# A minibinder against an Acidithrix acetyltransferase

The binder covered a surface of helices, loops and strands on ribosomal-protein-alanine N-acetyltransferase from Acidithrix, where aromatic and aliphatic side chains lay among charged ones. Structures and binding changes alike came from computational predictions of each variant's interface, not from measurement.

Target sequence: MVLRIKSEDPTVGPGELSINPMRKKDLSAIHEIEKLVYPKPWSVGVFLSELAHHKERSYSVAVLGGAVVGYSGVMYVLEDAHITNIAVHPDFHRHHIGSALMYSLVLEALDYGAKNLTLEVRVTNLAAQRMYASFGFMPVGVRKGYYQENNEDAIIMWVYEVDTTEYRDRLVQLASKRNLSARRRHFRWFK

Starting 65-residue binder: MKKKTLKEYLEEVAEEFTDEEFEEFAEFVREFLKERYGIKDVDKITMTLKEFEKLYLLFLLSEKR

In silico complex, binder last:
Amino acid sequence: MVLRIKSEDPTVGPGELSINPMRKKDLSAIHEIEKLVYPKPWSVGVFLSELAHHKERSYSVAVLGGAVVGYSGVMYVLEDAHITNIAVHPDFHRHHIGSALMYSLVLEALDYGAKNLTLEVRVTNLAAQRMYASFGFMPVGVRKGYYQENNEDAIIMWVYEVDTTEYRDRLVQLASKRNLSARRRHFRWFK
Amino acid sequence: MKKKTLKEYLEEVAEEFTDEEFEEFAEFVREFLKERYGIKDVDKITMTLKEFEKLYLLFLLSEKR
Repeated sequence: MVLRIKSEDPTVGPGELSINPMRKKDLSAIHEIEKLVYPKPWSVGVFLSELAHHKERSYSVAVLGGAVVGYSGVMYVLEDAHITNIAVHPDFHRHHIGSALMYSLVLEALDYGAKNLTLEVRVTNLAAQRMYASFGFMPVGVRKGYYQENNEDAIIMWVYEVDTTEYRDRLVQLASKRNLSARRRHFRWFK
Repeated sequence: MKKKTLKEYLEEVAEEFTDEEFEEFAEFVREFLKERYGIKDVDKITMTLKEFEKLYLLFLLSEKR
């Protein structure tokens, strides 16, 4: 075991990742990551508007060593959780932060009562596609020219029927294999 | 909450957009719902006004990337 790192947070060991609700104080760091990851970064104002819609939105940050290193967001539409953001600072890609963010979002979506999950991903982003596939996402369509800066297509991916025992079993296996942790007592699916 | 069909909502808001904006939004919503439900004709799907507004907000977020 290589990961004997003590936490600065009582619930997270040193050098371990924590996933926390996004707060206004995080937005400066998030905007810096936005500029590194997206050709059209969301403004701080867009994030402020999203945080104001706490009933239909959920935004989180990934913190490692006291620094924001990634973030995620979901919007609930109909009976579905639409993942609007998953972004990781490029220097931290090898720390499985994207998987931790996704795991946390999925648990929140299940707690919300979502029946399905969906997202869009660039056809060229094979690493993200493989990570989403591990959570059960399957390609169901293509949006031609979806990403305007380079006219790149998006793959539309869905996971259906996430409110089932079968999907919960997938998450339990994923958490065990990846050594992922989630907040205790607020997620009945974590046990 | 009162429900209307997608077709009814799209007809009610068409005049609030330029033709280009309306076609982009209508295509986005139709494709989303086709993928969601696995059917080709989604115009008769019913939803509340709040649900329709959320689809518009989702469209706007997708355009900001």

Each candidate was compared with its parent sequence, the best design up to that point. Residues belong to the binder unless marked as the target's.

## Helix 3 and the C-terminus

R65V replaced the terminal arginine, which formed a salt bridge with target E34 and rested against target Y38 and W42. The mutation worsened predicted binding. No reliable placement emerged, probably because valine lacks arginine's charge and reach.

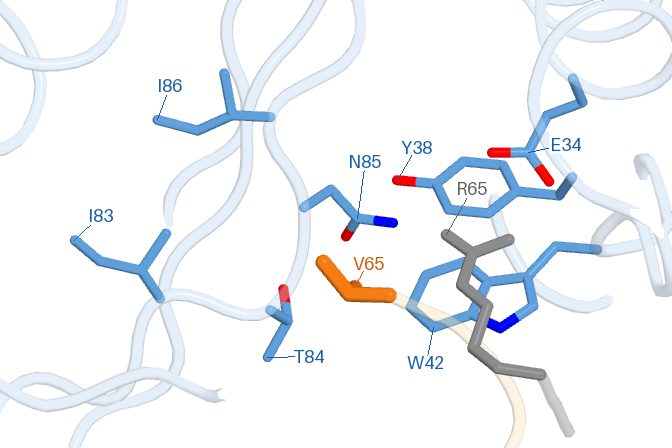
R65V overlaid on the parent pose near target E34, Y38 and W42, with the old side chain gray, the new orange and target residues blue. Throughout, dashed lines are the polar contacts of just the one model drawn; the text goes by what most predictions agree on, which may be fewer bonds.

L57Q changed a helix 3 leucine that grazed target R57 and M75. It strengthened the modelled association and was kept. Glutamine made similarly marginal contact, while E35 gained packing against target W158. A polar residue may better suit this partly charged edge.

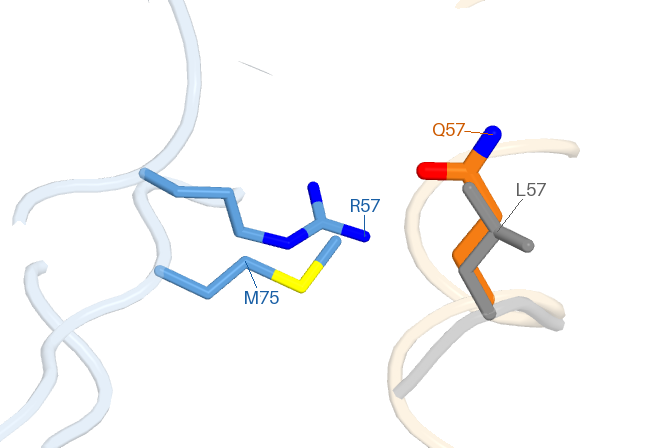
L57Q beside target R57 and M75.

L55F, L61F, K64L and R65T altered contacts with target V77 (from L55), W42 and E50 (L61), W42 and V46 (K64), and E34 (R65). The candidate ended up a far weaker predicted binder. Its position was uncertain, and the lost arginine may have been only partly responsible.

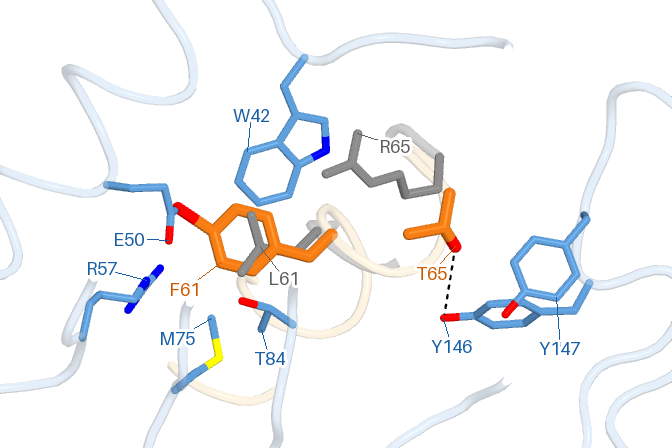
L61F and R65T with target W42, E50 and Y146.

L61E put a carboxylate where leucine lay against target W42 and E50. The computed verdict was greatly reduced binding. No dependable pose formed, plausibly because glutamate sacrificed hydrophobic packing and repelled target E50.

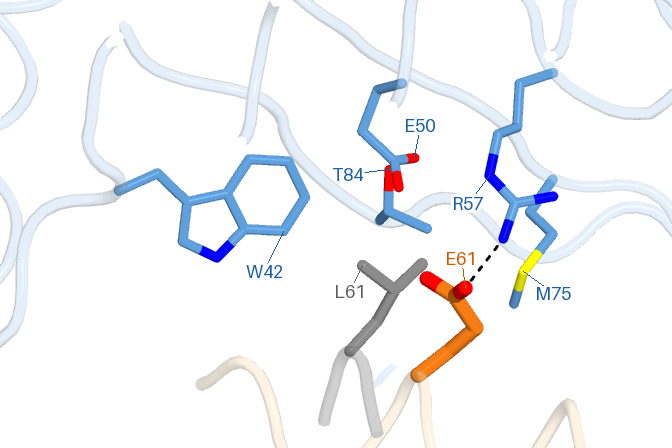
L61E beside target W42 and E50.

E35I changed a helix 2 residue touching target V140, I156, W158 and Y160, while L61P and R65S replaced two partners of target W42. Predicted binding worsened sharply. The binder could not be placed reliably; proline may have disrupted helix 3, compounding the arginine's loss.

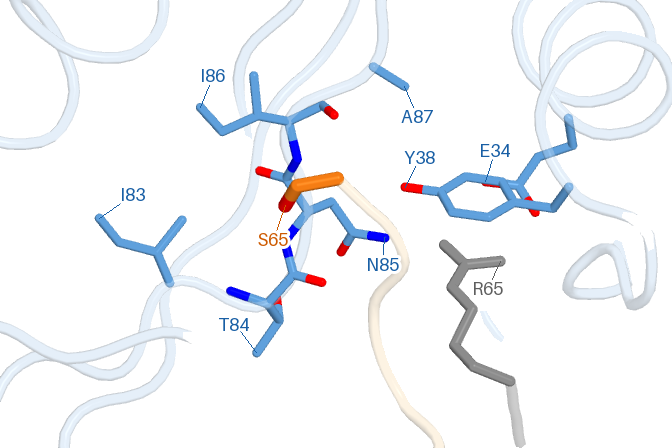
R65S overlaid on the parent pose near target E34, Y38 and N85.

E51D, L55M, L58W and R65Q altered contacts with target L78 (from E51), V77 (both leucines), M75 and H82 (L58), and E34 (R65). They greatly weakened the modelled association. The pose was unresolved, perhaps because tryptophan crowded the strands and glutamine could not form the salt bridge.

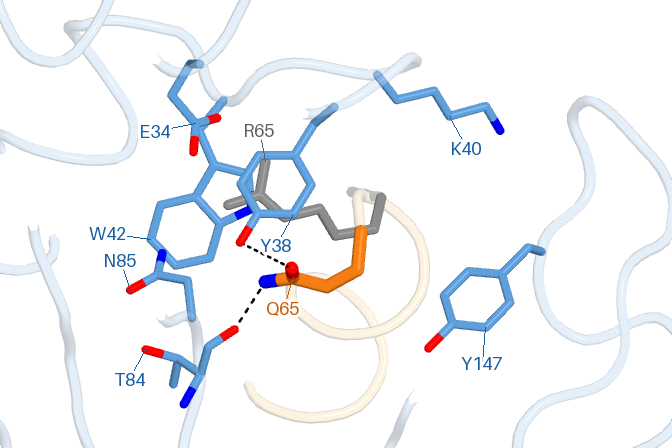
R65Q with target E34, Y38 and W42.

Q57V replaced the glutamine skimming target R57 and M75. The result was a weaker predicted binder. Valine and K54 packed against target M75, and K50 paired with target E56, but E35, E63 and K64 lost contacts with target W158, K40 and V46, respectively. Valine, a poor helix former, may have shifted helix 3.

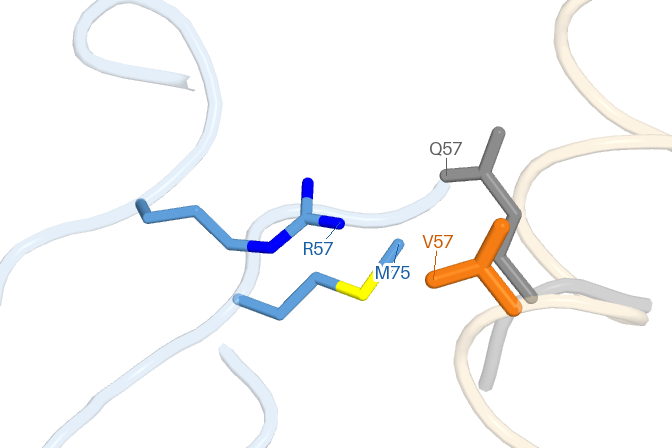
Q57V beside target R57 and M75.

## Helices 2 and 3 across the target's strands

F28W, R36H and K54L came together. F28 had brushed target R143, R36 had touched target W158 and paired with target D80, and K54 had lain against target E56 and V77. The prediction was improved binding, and all three were retained. H36 hydrogen-bonded to target D80 and added target L78, L54 added target M75, and K50 formed a salt bridge with target E56, while W28 stayed peripheral. Broader packing probably helped, although no mutation was isolated.

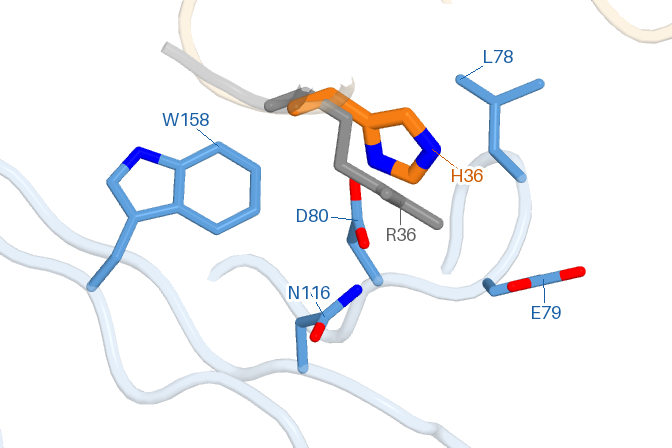
R36H among target L78, D80 and W158.

K50V, Q57E and R65L changed the polar partners of target E56, R57 and E34, respectively; R65 also now hydrogen-bonded to target N85. Expected binding worsened greatly. No trustworthy pose remained, consistent with the removal of two salt bridges.

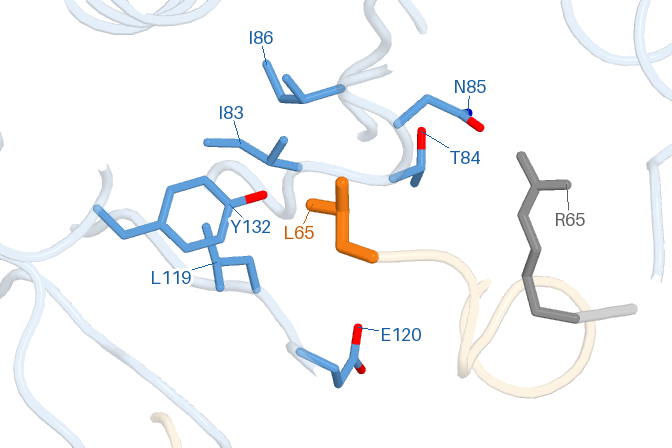
R65L overlaid on the parent pose near target T84, N85 and E120.

E51K, L55R, L61Q and R65I replaced residues resting against target L78, V77, W42 and Y38, respectively. The modelled association weakened severely. Placement was uncertain, possibly because polar groups displaced two interface leucines while the terminal arginine was lost.

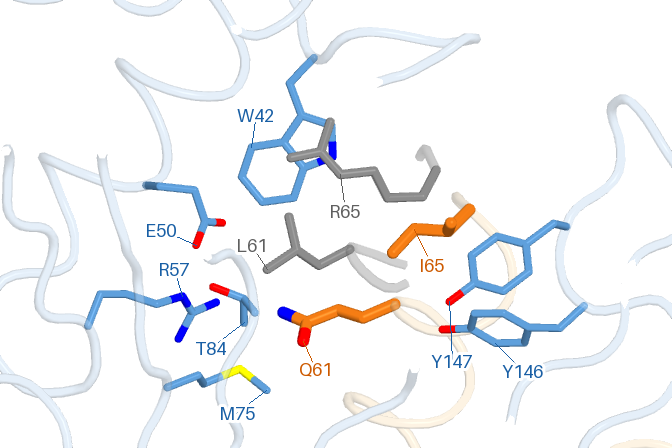
R65I and L61Q with target W42, E50 and T84.

F32S, L54M and L61A changed the packing against target W158 (from F32), E56, M75 and V77 (L54), and W42 and E50 (L61). The candidate emerged a much weaker predicted binder. It had no settled pose; serine and alanine probably left both target tryptophans poorly covered.

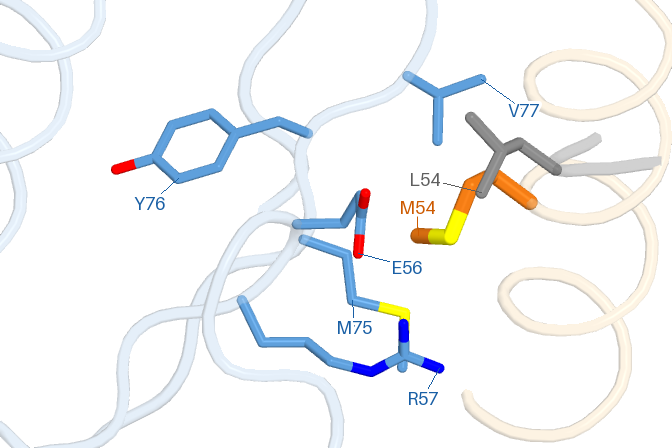
L54M beside target E56, M75 and V77.

F32Y added a hydroxyl to the helix 2 ring lying against target W158. The computed verdict was improved binding, and the mutation was carried forward. Tyrosine kept that packing and hydrogen-bonded to target D80, while K64 gained contact with target W42. Adding a polar bond without giving up the ring likely explained the gain.

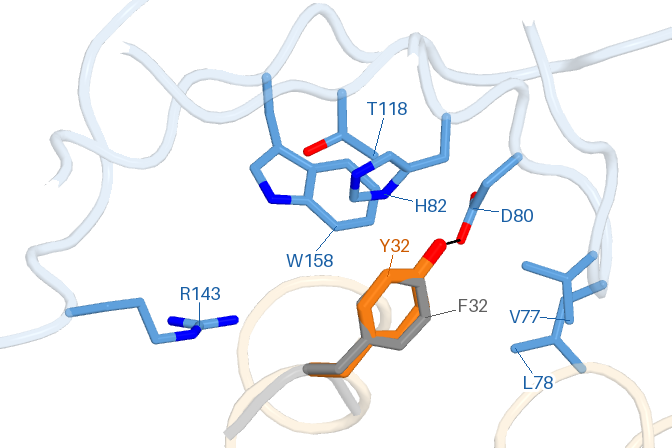
F32Y with target D80, T118 and W158.

## The binder's loops and contact helices

V42T altered a loop residue with no persistent target contact. Predicted binding worsened greatly. Threonine made no lasting contact either, and E35 lost its packing against target V140. The contacts did not explain so large an effect.

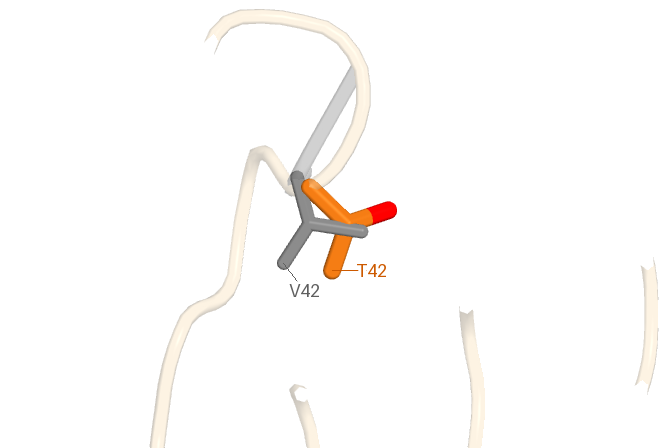
V42T, with the parent binder overlaid on the new pose and no target residue close enough to draw.

F17I, E31T, E35N and K64M were combined. Loop residue F17 had lacked steady contact, E31 had grazed target R143, E35 had formed a salt bridge with it, and K64 had touched target W42 and V46. The set strengthened the modelled association, giving a new parent sequence. T31 and W28 packed against target R143, W28 added a backbone hydrogen bond with it, and Y32 packed against target D80. N35 retained target V140, W158 and Y160, and M64 retained target V46. A closer fit around target R143 may have outweighed the lost salt bridge.

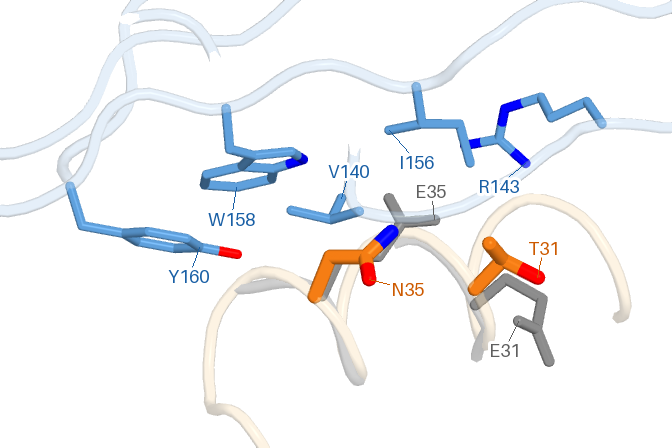
E35N and E31T with target V140, R143 and W158.

T31E, N35D and E51Y altered contacts with target R143 (from T31), V140, W158 and Y160 (N35), and L78 (E51). They produced a far weaker predicted binder. D35 traded its contacts for target I156 and a salt bridge with target R143, and Y51 added target V77. However, E31 scarcely reached target R143 and W28 lost its hold there, suggesting that charge pairing could not replace close packing.

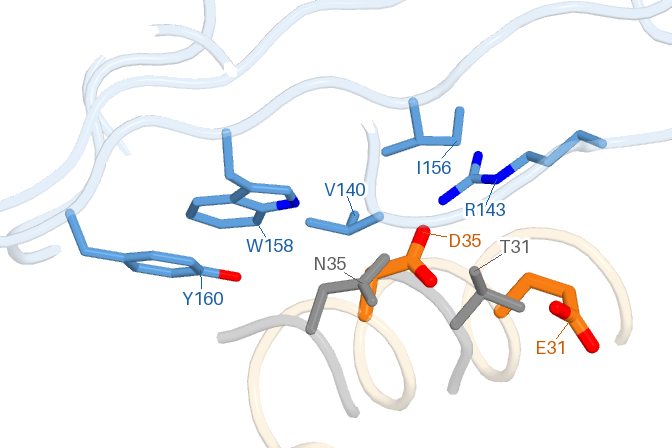
N35D and T31E with target R143, I156 and W158.

H36S, Q57E and E63K changed residues hydrogen-bonded to target D80, R57 and, through the backbone, K40. The prediction was essentially unchanged binding, so the parent sequence stayed. S36 kept its bond with less packing, E57 formed a salt bridge with target R57, K63 kept the backbone bond, and Y32 reached target V77. Preserving all three polar links probably explained the tolerance.

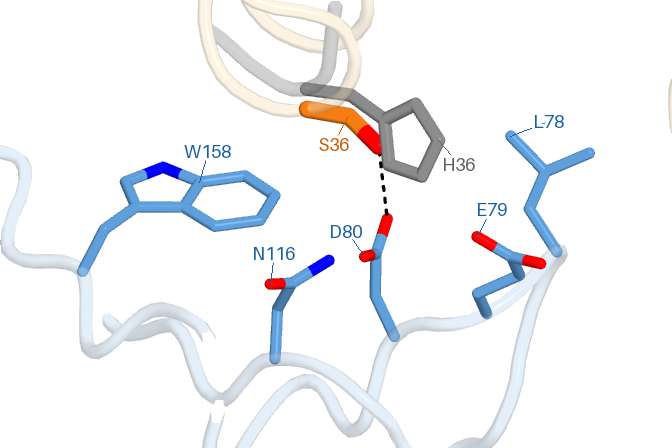
H36S near target L78, D80 and W158.

E51K, L54I, L61N and M64E replaced helix 3 residues lying against target L78, M75, W42 and V46, respectively. Expected binding fell steeply. No credible pose emerged; losing L61 was a plausible cause, though it was not isolated here.

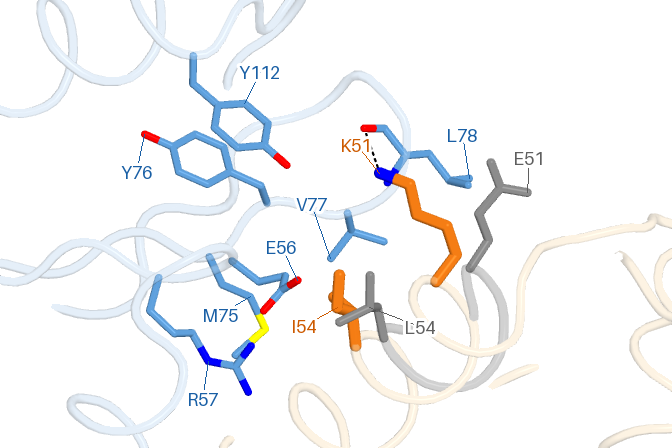
L54I and E51K with target E56, M75, V77 and L78.

N35A, L54Y, E63D and R65M changed partners of target V140, M75, K40 and E34, respectively. They greatly weakened the modelled association. The binder's position was again unresolved, as with every other replacement of R65.

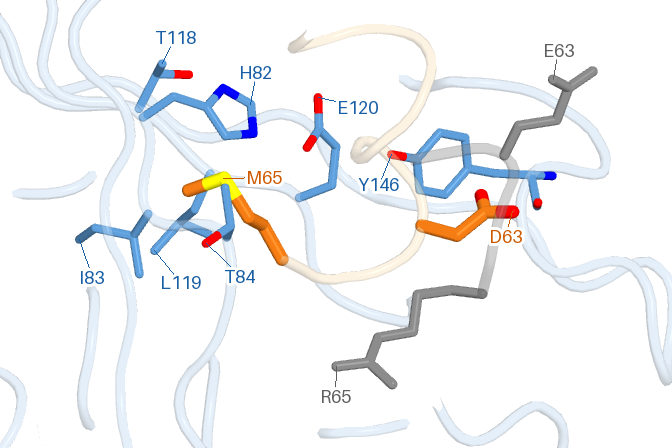
R65M and E63D overlaid on the parent pose near target H82, T84 and Y146.

## The whole interface

The best design carried F17I, F28W, E31T, F32Y, E35N, R36H, K54L, L57Q and K64M. It was predicted to bind far better than the starting design, with a confidently modelled interface.

Final sequence: MKKKTLKEYLEEVAEEITDEEFEEFAEWVRTYLKNHYGIKDVDKITMTLKEFELLYQLFLLSEMR

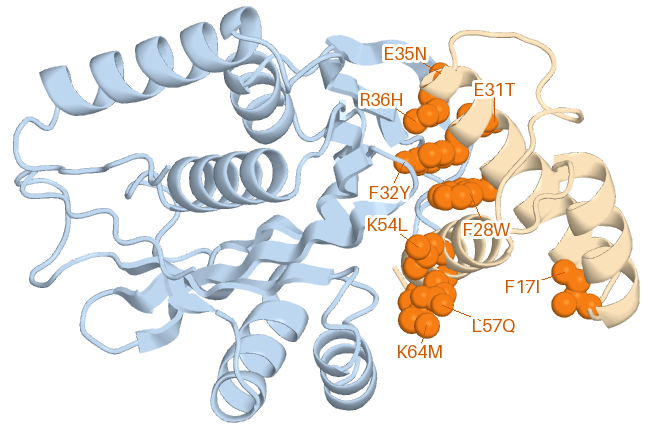
The final complex, with the target pale blue, the binder pale orange and mutated side chains as orange spheres.

The predictions favored arginine at binder position 65, reaching target E34, Y38, W42 and N85, and leucine at 61, against target W42 and E50. Leucines at 54, 55 and 58 covered the strand patch of target M75, V77 and H82, bordered by K50 and a polar residue at 57. On helix 2, the preferred arrangement was tyrosine at 32 and a hydrogen-bonding residue at 36, both facing target D80 and W158, with neutral W28, T31 and N35 around target R143 and V140. Apart from positions 32, 57, 61 and 65, these preferences rested on combined mutations.

The predictions argued against replacing R65 or L61, placing valine at 57, or returning acids to 31 and 35 together. They also favored valine over threonine at loop position 42, despite its lack of steady target contact.